# Side-chain substitutions in a nanobody against ADP-ribosyl-(dinitrogen reductase) hydrolase

The target, a gammaproteobacterial ADP-ribosyl-(dinitrogen reductase) hydrolase or possibly one domain of it: MLEITDKIREKLKNKHNVSENMVREAFANRQGCFLKDQREKHGTIPPTHWFVSETDNGIKLKVCFIHLDGVFYIKTAYRANLSEQRIYEKYGS

The starting nanobody: DVQLQASGGGSVQAGGSLRLSCVASQNIRIFHIVGWYRQVPGSQRERVALILGDWIRYAGSVEGRFTISRDNAKNSIYLQMNNLKPEDSAVYYCRAANNNVYWGQGTQVTVSS

This is the structural model for those sequences.
């Protein structure tokens, strides 16, 4: 189950031009594993994870989420830069 | 370790039906995403159907003819394929995902005109 709050949905649309369906497509098309966010300044409980995947029309999307009790709470999603794509290719396979 | 075993492929004439099965070696409830993919030689593997919670999606070419389902009691994922066409001929692979992604070995479907 994906959970995207109204606040997150507005941020994704207004800041990143990312729709809820793009996030669902990225989850569906994922080829690699989830990675733990090692750059957390304070750490979260549960920890934040991320992956890079493509939407159905080929947009490379980075998705960040928290997983708790079978629910994926979306924190953010945006077009992955080249550095993020390379990191995911190296460690997410 | 998670293993998926796909079966149910075979030869059928156009207009016929087949039901593919994929049995998981662990409790299927651990998978948040399940799906079926297919591949013909020389082409990329394409998504045919998937289940992600309440979100169910089909490739346009199979919508209305194929139905994906899962049965937690039998640790199984199914693809009911009706009104089969020669264009549906391919190796079919089941896929299941939790934090990791797992693939079945595949089962051949051949549809003759």
């Amino acid at each position: 189950m994906l959970e995207i709050t109204d606040k997150i949905r507005e941020k994704l649309k207004n800041k990143h031009n990312v729709s809820e369906n793009m996030v669902r497509e990225a989850f569906a098309n994922r080829q690699g594993c989830f990675l733990k966010d090692q750059r957390e300044k304070h750490g979260t409980i549960p920890p934040t994870h991320w992956f890079v995947s493509e939407t159905d029309n080929g947009i490379k999307l980075k998705v960040c989420f928290i997983h708790l009790d079978g629910v994926f709470y979306i924190k953010t999603a945006y077009r992955a830069n080249l550095s993020e794509q390379r990191i995911y290719e190296k460690y997410g396979s | 370790d998670v293993q998926l075993q796909a079966s149910g492929g075979g030869s059928v004439q156009a207009g016929g039906s087949l039901r593919l099965s994929c049995v998981a070696s662990q409790n299927i409830r651990i998978f948040h995403i399940v799906g079926w993919y297919r591949q013909v030689p020389g082409s990329q593997r394409e998504r045919v159907a998937l289940i992600l919670g309440d979100w169910i999606r089909y490739a346009g070419s199979v919508e209305g003819r194929f139905t994906i389902s899962r049965d937690n009691a039998k640790n199984s994922i199914y693809l009911q394929m009706n009104n089969l066409k020669p264009e549906d001929s391919a190796v079919y692979y089941c896929r299941a995902a939790n934090n990791n992604v797992y693939w079945g070995q595949g089962t051949q479907v051949t549809v003759s005109s």

The target site comprises helical residues Asn21, Arg24, Glu25, Phe27, Ala28 and Asn29, strand residues Leu2 and Phe72, and loop residues Arg30 to Phe34 and Asp56. The nanobody, numbered sequentially, meets it with its three binding loops (CDR1 to CDR3) and framework Arg47. All structures and binding effects here are computed and would need experiments to confirm them. Each round makes substitutions in the template, the best design so far.

## Round 1: leucine 50 to valine, asparagine 98 to serine, asparagine 99 to valine

Computed binding goes up, and this variant becomes the template. In CDR2, the smaller Val50 still rests against target Ala28. CDR3 residues 98 and 99 keep their backbone hydrogen bonds to target Arg30, although Val99 retains only side-chain packing with Phe34, losing the backbone pairing. Binder Ile33 now meets Ala28, and Trp55 hydrogen-bonds to target Asn21, which may explain the gain.

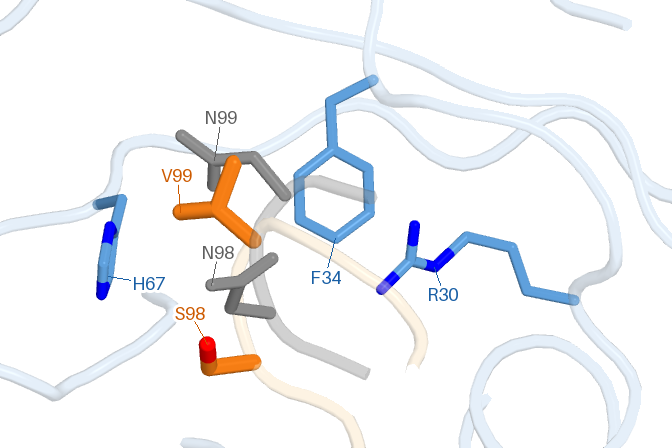
Asparagine 99 to valine and asparagine 98 to serine near target Arg30, Phe34 and His67, with old side chains gray, new ones orange and target residues blue. Only one of the repeated predictions is pictured each time, with dashes for its possible hydrogen bonds; the text goes by what most predictions agree on, which may be fewer bonds.

## Round 2: isoleucine 33 to phenylalanine, leucine 52 to phenylalanine, valine 99 to serine

This combination sends computed binding down. Phe33 in CDR1 trades target Ala28 for Phe27, while Phe52 in CDR2 keeps Leu2 but exchanges Arg24 for Phe27 and Phe72. Ser99 recovers backbone pairing with target Phe34 but gives up packing there. The added rings may displace the helix slightly, since binder Trp55 loses its bond to Asn21.

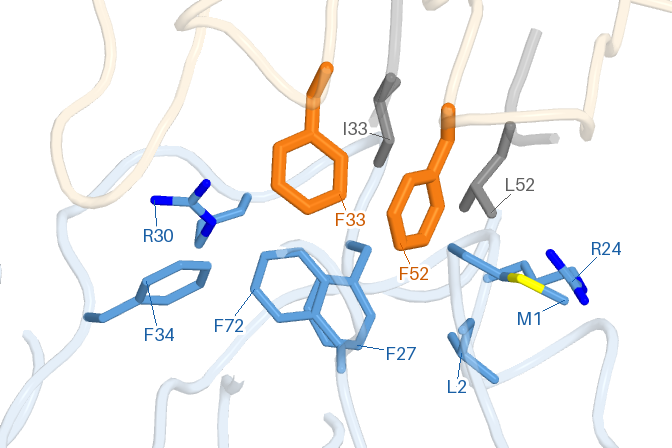
Leucine 52 and isoleucine 33 to phenylalanine, near target Leu2, Arg24, Phe27 and Phe72.

## Round 3: isoleucine 33 to valine, arginine 57 to phenylalanine

Computed binding goes down sharply. Val33 only grazes target Phe27 and Ala28, and CDR2 position 57 moves from a faint contact with Asn21 to one with Asp56. Binder Trp55 loses Asn21 and Glu25, and Val99 swaps packing on Phe34 for backbone pairing. New contacts from Val101 to target Arg30 and Gln31 apparently cannot compensate.

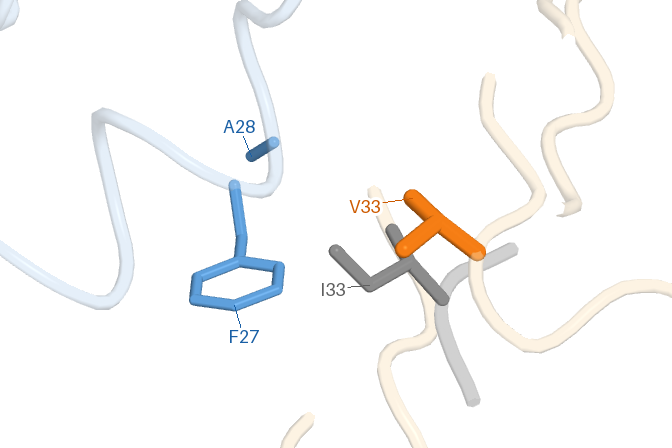
Isoleucine 33 to valine beside target Phe27 and Ala28.

## Round 4: alanine 97 to valine, serine 98 to arginine

With both CDR3 substitutions, computed binding goes far down, and the nanobody cannot be placed reliably. In the template, Ala97 brushes target Arg30 and Ser98 bonds to it through the backbone. Extra bulk and positive charge beside that arginine may be unwelcome.

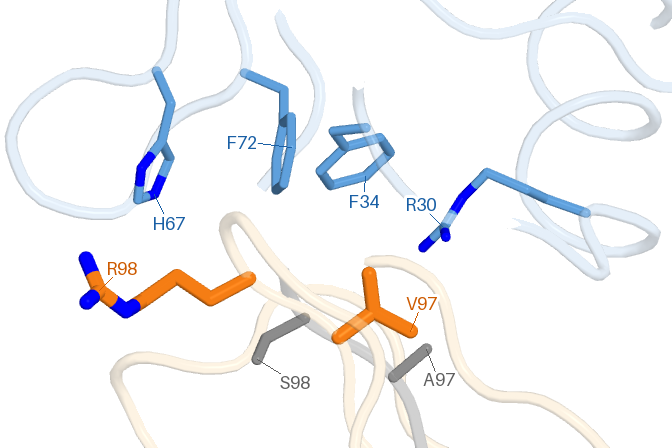
Serine 98 to arginine and alanine 97 to valine, near target Arg30, Phe34 and His67.

## Round 5: valine 50 to alanine, leucine 52 to glutamate, arginine 95 to isoleucine

Computed binding goes down steeply, leaving no trustworthy model of the complex. The substitutions shorten the side chain covering target Ala28 and put a charge where leucine met Leu2 and Arg24. Although binder Arg95 lies near the like-charged Arg30, it hydrogen-bonds to the target backbone at Ala28 and Arg30, which isoleucine's side chain cannot do.

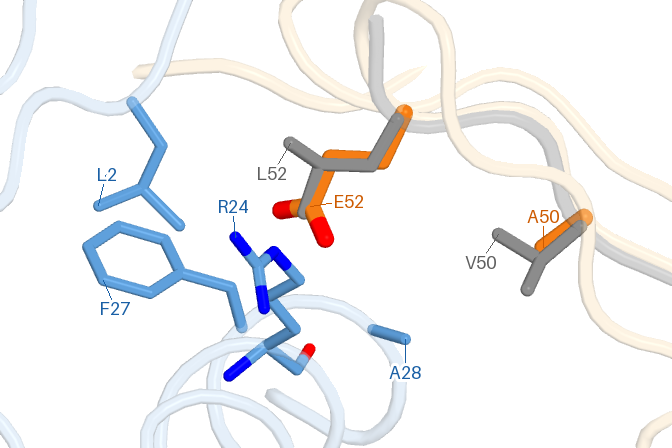
Leucine 52 to glutamate and valine 50 to alanine, laid onto the earlier pose near target Leu2, Arg24 and Ala28.

## Round 6: isoleucine 33 to valine, valine 99 to asparagine

Here computed binding goes up, giving a new template. Val33 holds target Ala28, and the restored Asn99 combines backbone pairing and packing with Phe34. Binder His32 gains a hydrogen bond to Arg30 and contact with Phe34, and Val101 reaches Gln31, although Tyr37 loses its bond to the Ala28 backbone. Val33 also appeared in round 3, so that loss probably reflects Phe57 or the combination.

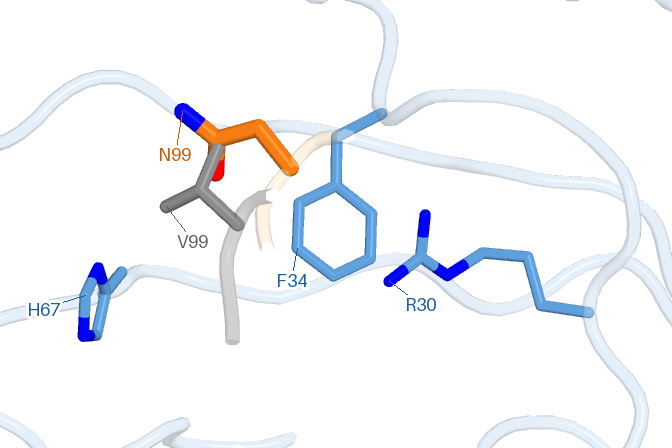
Valine 99 to asparagine near target Arg30, Phe34 and His67.

## Round 7: arginine 29 to serine, asparagine 100 to arginine

Computed binding goes up, and both substitutions enter the template. The contacts do not explain why. Position 29 in CDR1 has no stable contact with the target before or after, and position 100 in CDR3 merely skims target Arg30 and Cys33 with either side chain.

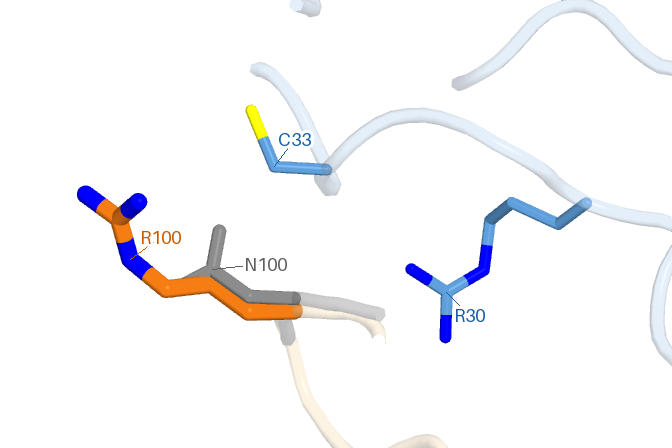
Asparagine 100 to arginine beside target Arg30 and Cys33.

## Round 8: asparagine 99 to glycine, valine 101 to aspartate

The pair drives computed binding far down, and the binding orientation becomes uncertain. Glycine has no side chain to lay against target Phe34 and may loosen CDR3. Aspartate brings charge where valine offered a nonpolar surface to target Arg30 and Gln31.

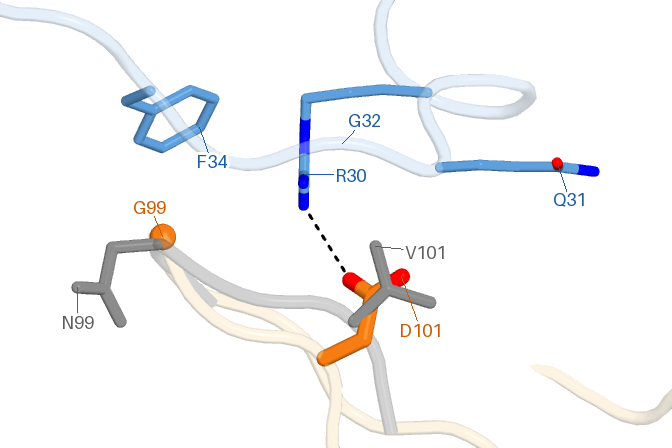
Asparagine 99 to glycine and valine 101 to aspartate, near target Arg30, Gln31 and Phe34.

## Round 9: arginine 57 to methionine, arginine 100 to glutamate

Computed binding goes down heavily, with no dependable placement. Both arginines have only marginal contacts in the template, Arg57 with target Asn21 and Arg100 with Arg30 and Cys33. Those contacts cannot explain the loss, though altered charge or loop shape might.

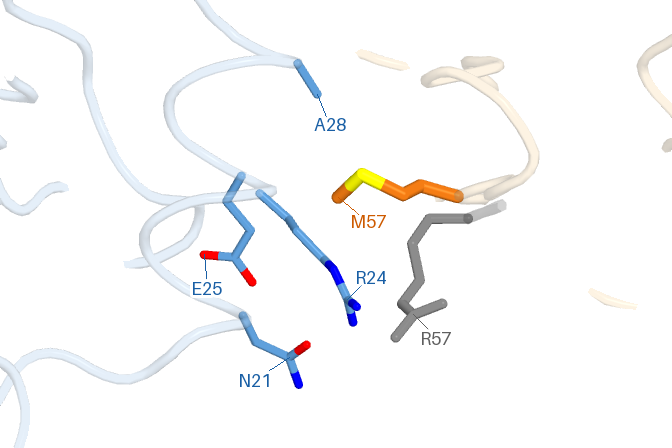
Arginine 57 to methionine near target Asn21, Arg24 and Glu25.

## Round 10: asparagine 99 to glutamate, valine 101 to aspartate

These acidic substitutions take computed binding down a long way. Glu99 keeps its backbone bond to target Arg30 and its packing with Phe34, but loses the backbone pairing. Asp101 hardly reaches Arg30 and Gln31, and binder His32 loses its bond to Arg30. Complementary charge seems a poor replacement for close fit.

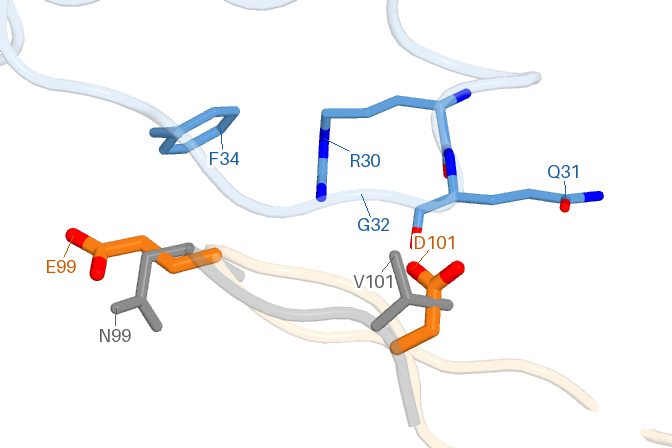
Asparagine 99 to glutamate and valine 101 to aspartate, near target Arg30, Gln31 and Phe34.

## Round 11: valine 33 to alanine, valine 50 to isoleucine, serine 98 to tyrosine

Computed binding goes down markedly. Ile50 maintains contact with target Ala28, but Ala33 appears too short to do so, and binder Trp55 loses Asn21. The loss comes despite Tyr98 keeping its Arg30 bond and reaching target His67, Leu52 meeting Phe27, and Tyr37 regaining the Ala28 backbone.

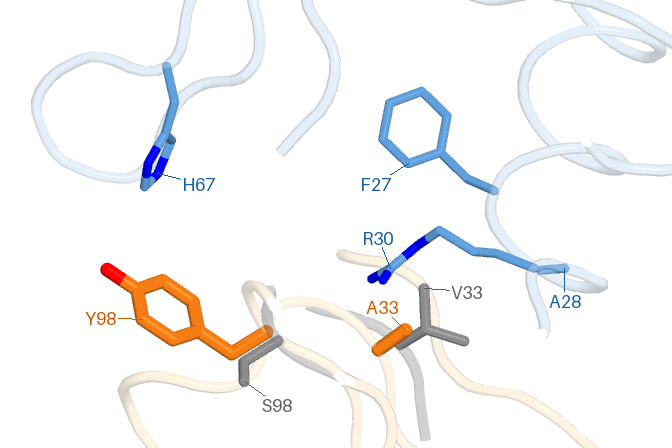
Serine 98 to tyrosine and valine 33 to alanine, near target Ala28, Arg30 and His67.

## Round 12: tryptophan 55 to valine, asparagine 99 to leucine

Computed binding goes far down, and no credible pose emerges. In CDR2, valine can neither reproduce tryptophan's broad cover of target Arg24 and Glu25 nor donate its hydrogen bond to Asn21. Leucine may also disturb the fit of CDR3 against target Phe34.

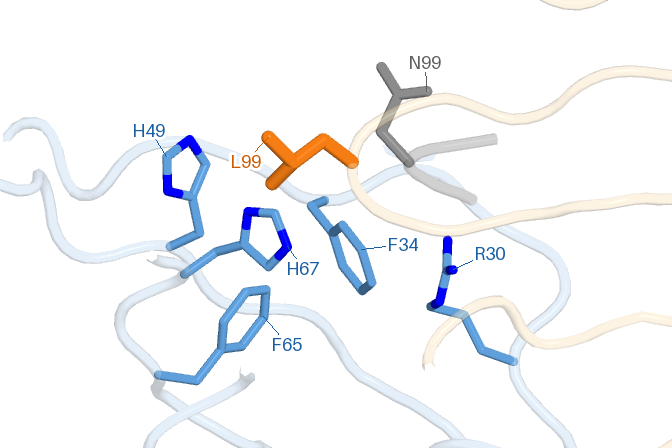
Asparagine 99 to leucine near target Arg30, Phe34 and His67.

## Round 13: histidine 32 to phenylalanine, tryptophan 55 to phenylalanine

Although both positions stay aromatic, computed binding goes down sharply. Phe32 still lies against target Phe34 and Phe72 but cannot bond to Arg30, and Phe55 keeps Arg24 while losing Asn21 and Glu25. The ring nitrogens therefore seem to matter. Binder Arg57 gains a salt bridge to Asp56, but Arg95 loses its Ala28 bond and Val101 its Arg30 contact.

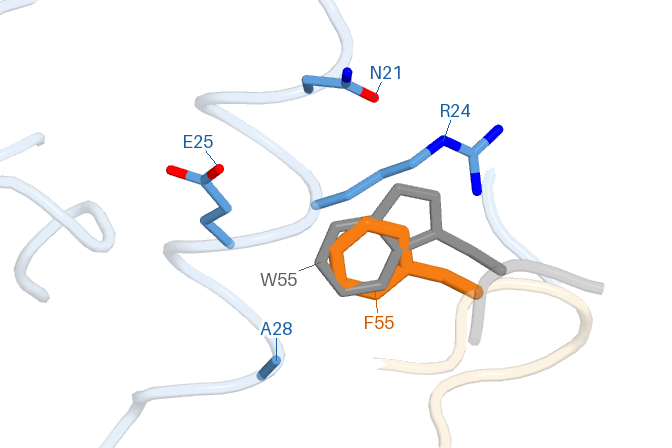
Tryptophan 55 to phenylalanine beside target Asn21, Arg24 and Glu25.

## Round 14: leucine 52 to aspartate, arginine 100 to tryptophan, valine 101 to aspartate

Computed binding goes down by a wide margin. Asp52 bonds to the target Leu2 backbone and forms a salt bridge with Arg24, while binder Asp101 pairs with Arg30 and Arg57 with Glu25. However, nonpolar packing at 52 and 101 disappears, Trp100 finds no lasting contact, and Asn99 loses its Arg30 bond. The salt bridges may not repay the cost of stripping water from charged groups.

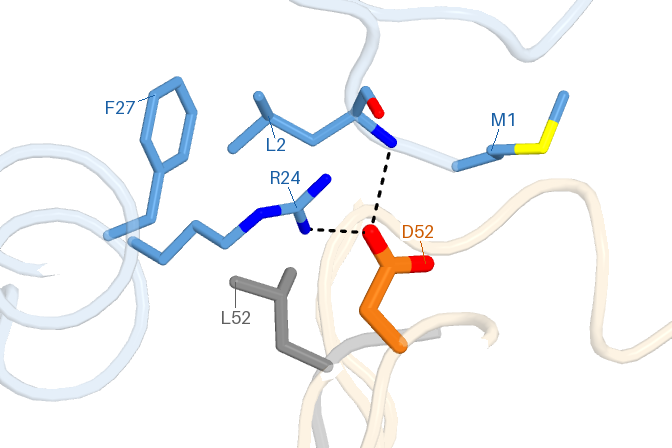
Leucine 52 to aspartate beside target Leu2, Arg24 and Phe27.

## Round 15: tryptophan 55 to phenylalanine, arginine 100 to glycine

Computed binding goes down steeply, and the pose shifts. Phe55 leaves the helix for target Glu3, Ile4, Thr5 and Tyr73. Gly100 makes no consistent contact, and binder Val101 separates from Arg30 and Gln31. A weaker helix anchor and a more flexible CDR3 could both contribute.

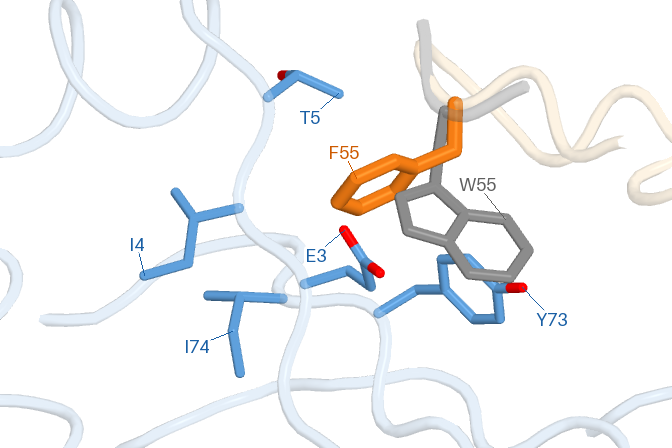
Tryptophan 55 to phenylalanine near target Glu3, Ile4, Thr5 and Tyr73, with the old binder laid onto the new pose.

## Round 16: valine 33 to alanine, arginine 100 to threonine

These smaller side chains bring computed binding far down. Thr100 skims target Arg30 and Cys33 as arginine did, but Ala33 lets go of Ala28. As in round 11, binder Trp55 loses Asn21 while Tyr37 and Leu52 gain helix contacts, suggesting that alanine lets the interface resettle. Leu52 also loses target Leu2, and Val101 loses Gln31.

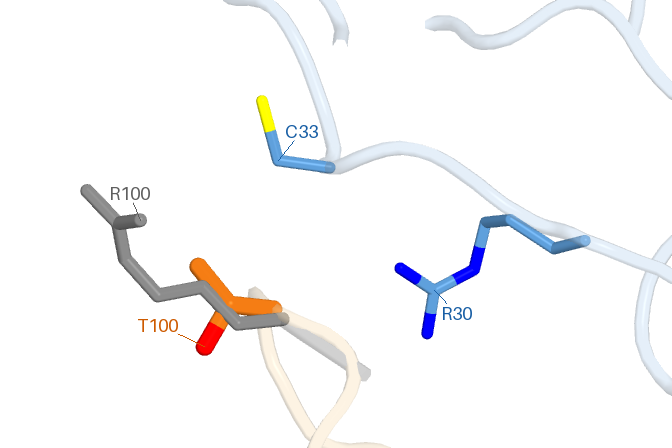
Arginine 100 to threonine beside target Arg30 and Cys33.

## Round 17: histidine 32 to tyrosine, arginine 100 to proline

Computed binding goes down substantially. Tyr32 preserves histidine's contacts and adds packing with target Phe27 and Arg30, while Pro100 stays clear of the target. Binder Asn99 loses its backbone pairing with Phe34, perhaps because proline constrains the loop, and Val50 loses Ala28.

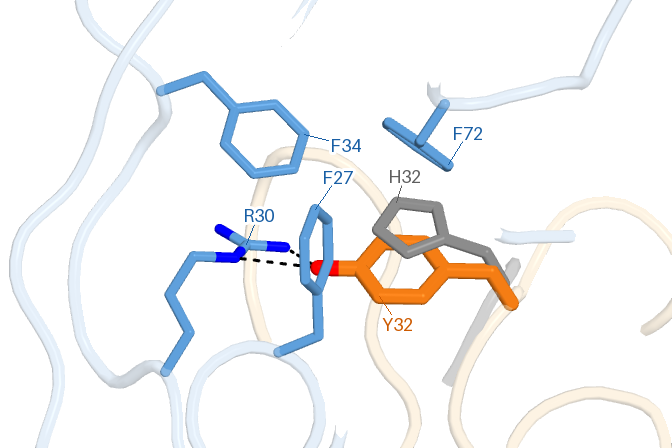
Histidine 32 to tyrosine among target Phe27, Arg30, Phe34 and Phe72.

## What the target asks of a binder

The best design comes from round 7 and has this sequence: DVQLQASGGGSVQAGGSLRLSCVASQNISIFHVVGWYRQVPGSQRERVAVILGDWIRYAGSVEGRFTISRDNAKNSIYLQMNNLKPEDSAVYYCRAASNRVYWGQGTQVTVSS

It differs from the start at Ser29, Val33, Val50, Ser98 and Arg100. Its computed binding is far higher, and its interface is confidently predicted.

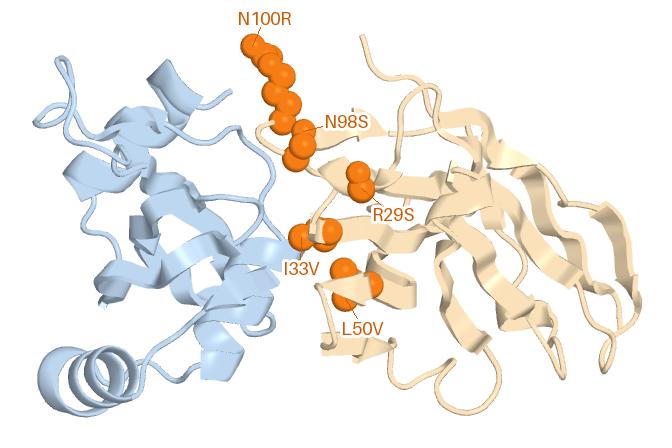
The final complex, with the target pale blue, the binder pale orange and side chains that differ from the start as orange spheres.

Along the target helix, the predictions favor valines at binder positions 33 and 50 around Ala28, leucine at 52 against Leu2 and Arg24, and tryptophan at 55 to cover Arg24 and Glu25 while bonding to Asn21. Binder Arg47 engages Asn29 and Asp56, though it is never varied, and Arg95 bonds to the target backbone.

At the target loop, they favor histidine at 32, bonding to Arg30 beside Phe34 and Phe72, and compact polar residues at 98 and 99, whose backbones do the hydrogen bonding. Valine suits position 101 against Arg30 and Gln31. Arginines at 57 and 100 seem worth keeping despite their faint contacts.

The predictions disfavor alanine at 33, smaller residues at 55, bulk at 98, and acids at 52 or 101, even where salt bridges form. Because every round combines substitutions, these preferences remain inferences rather than isolated effects.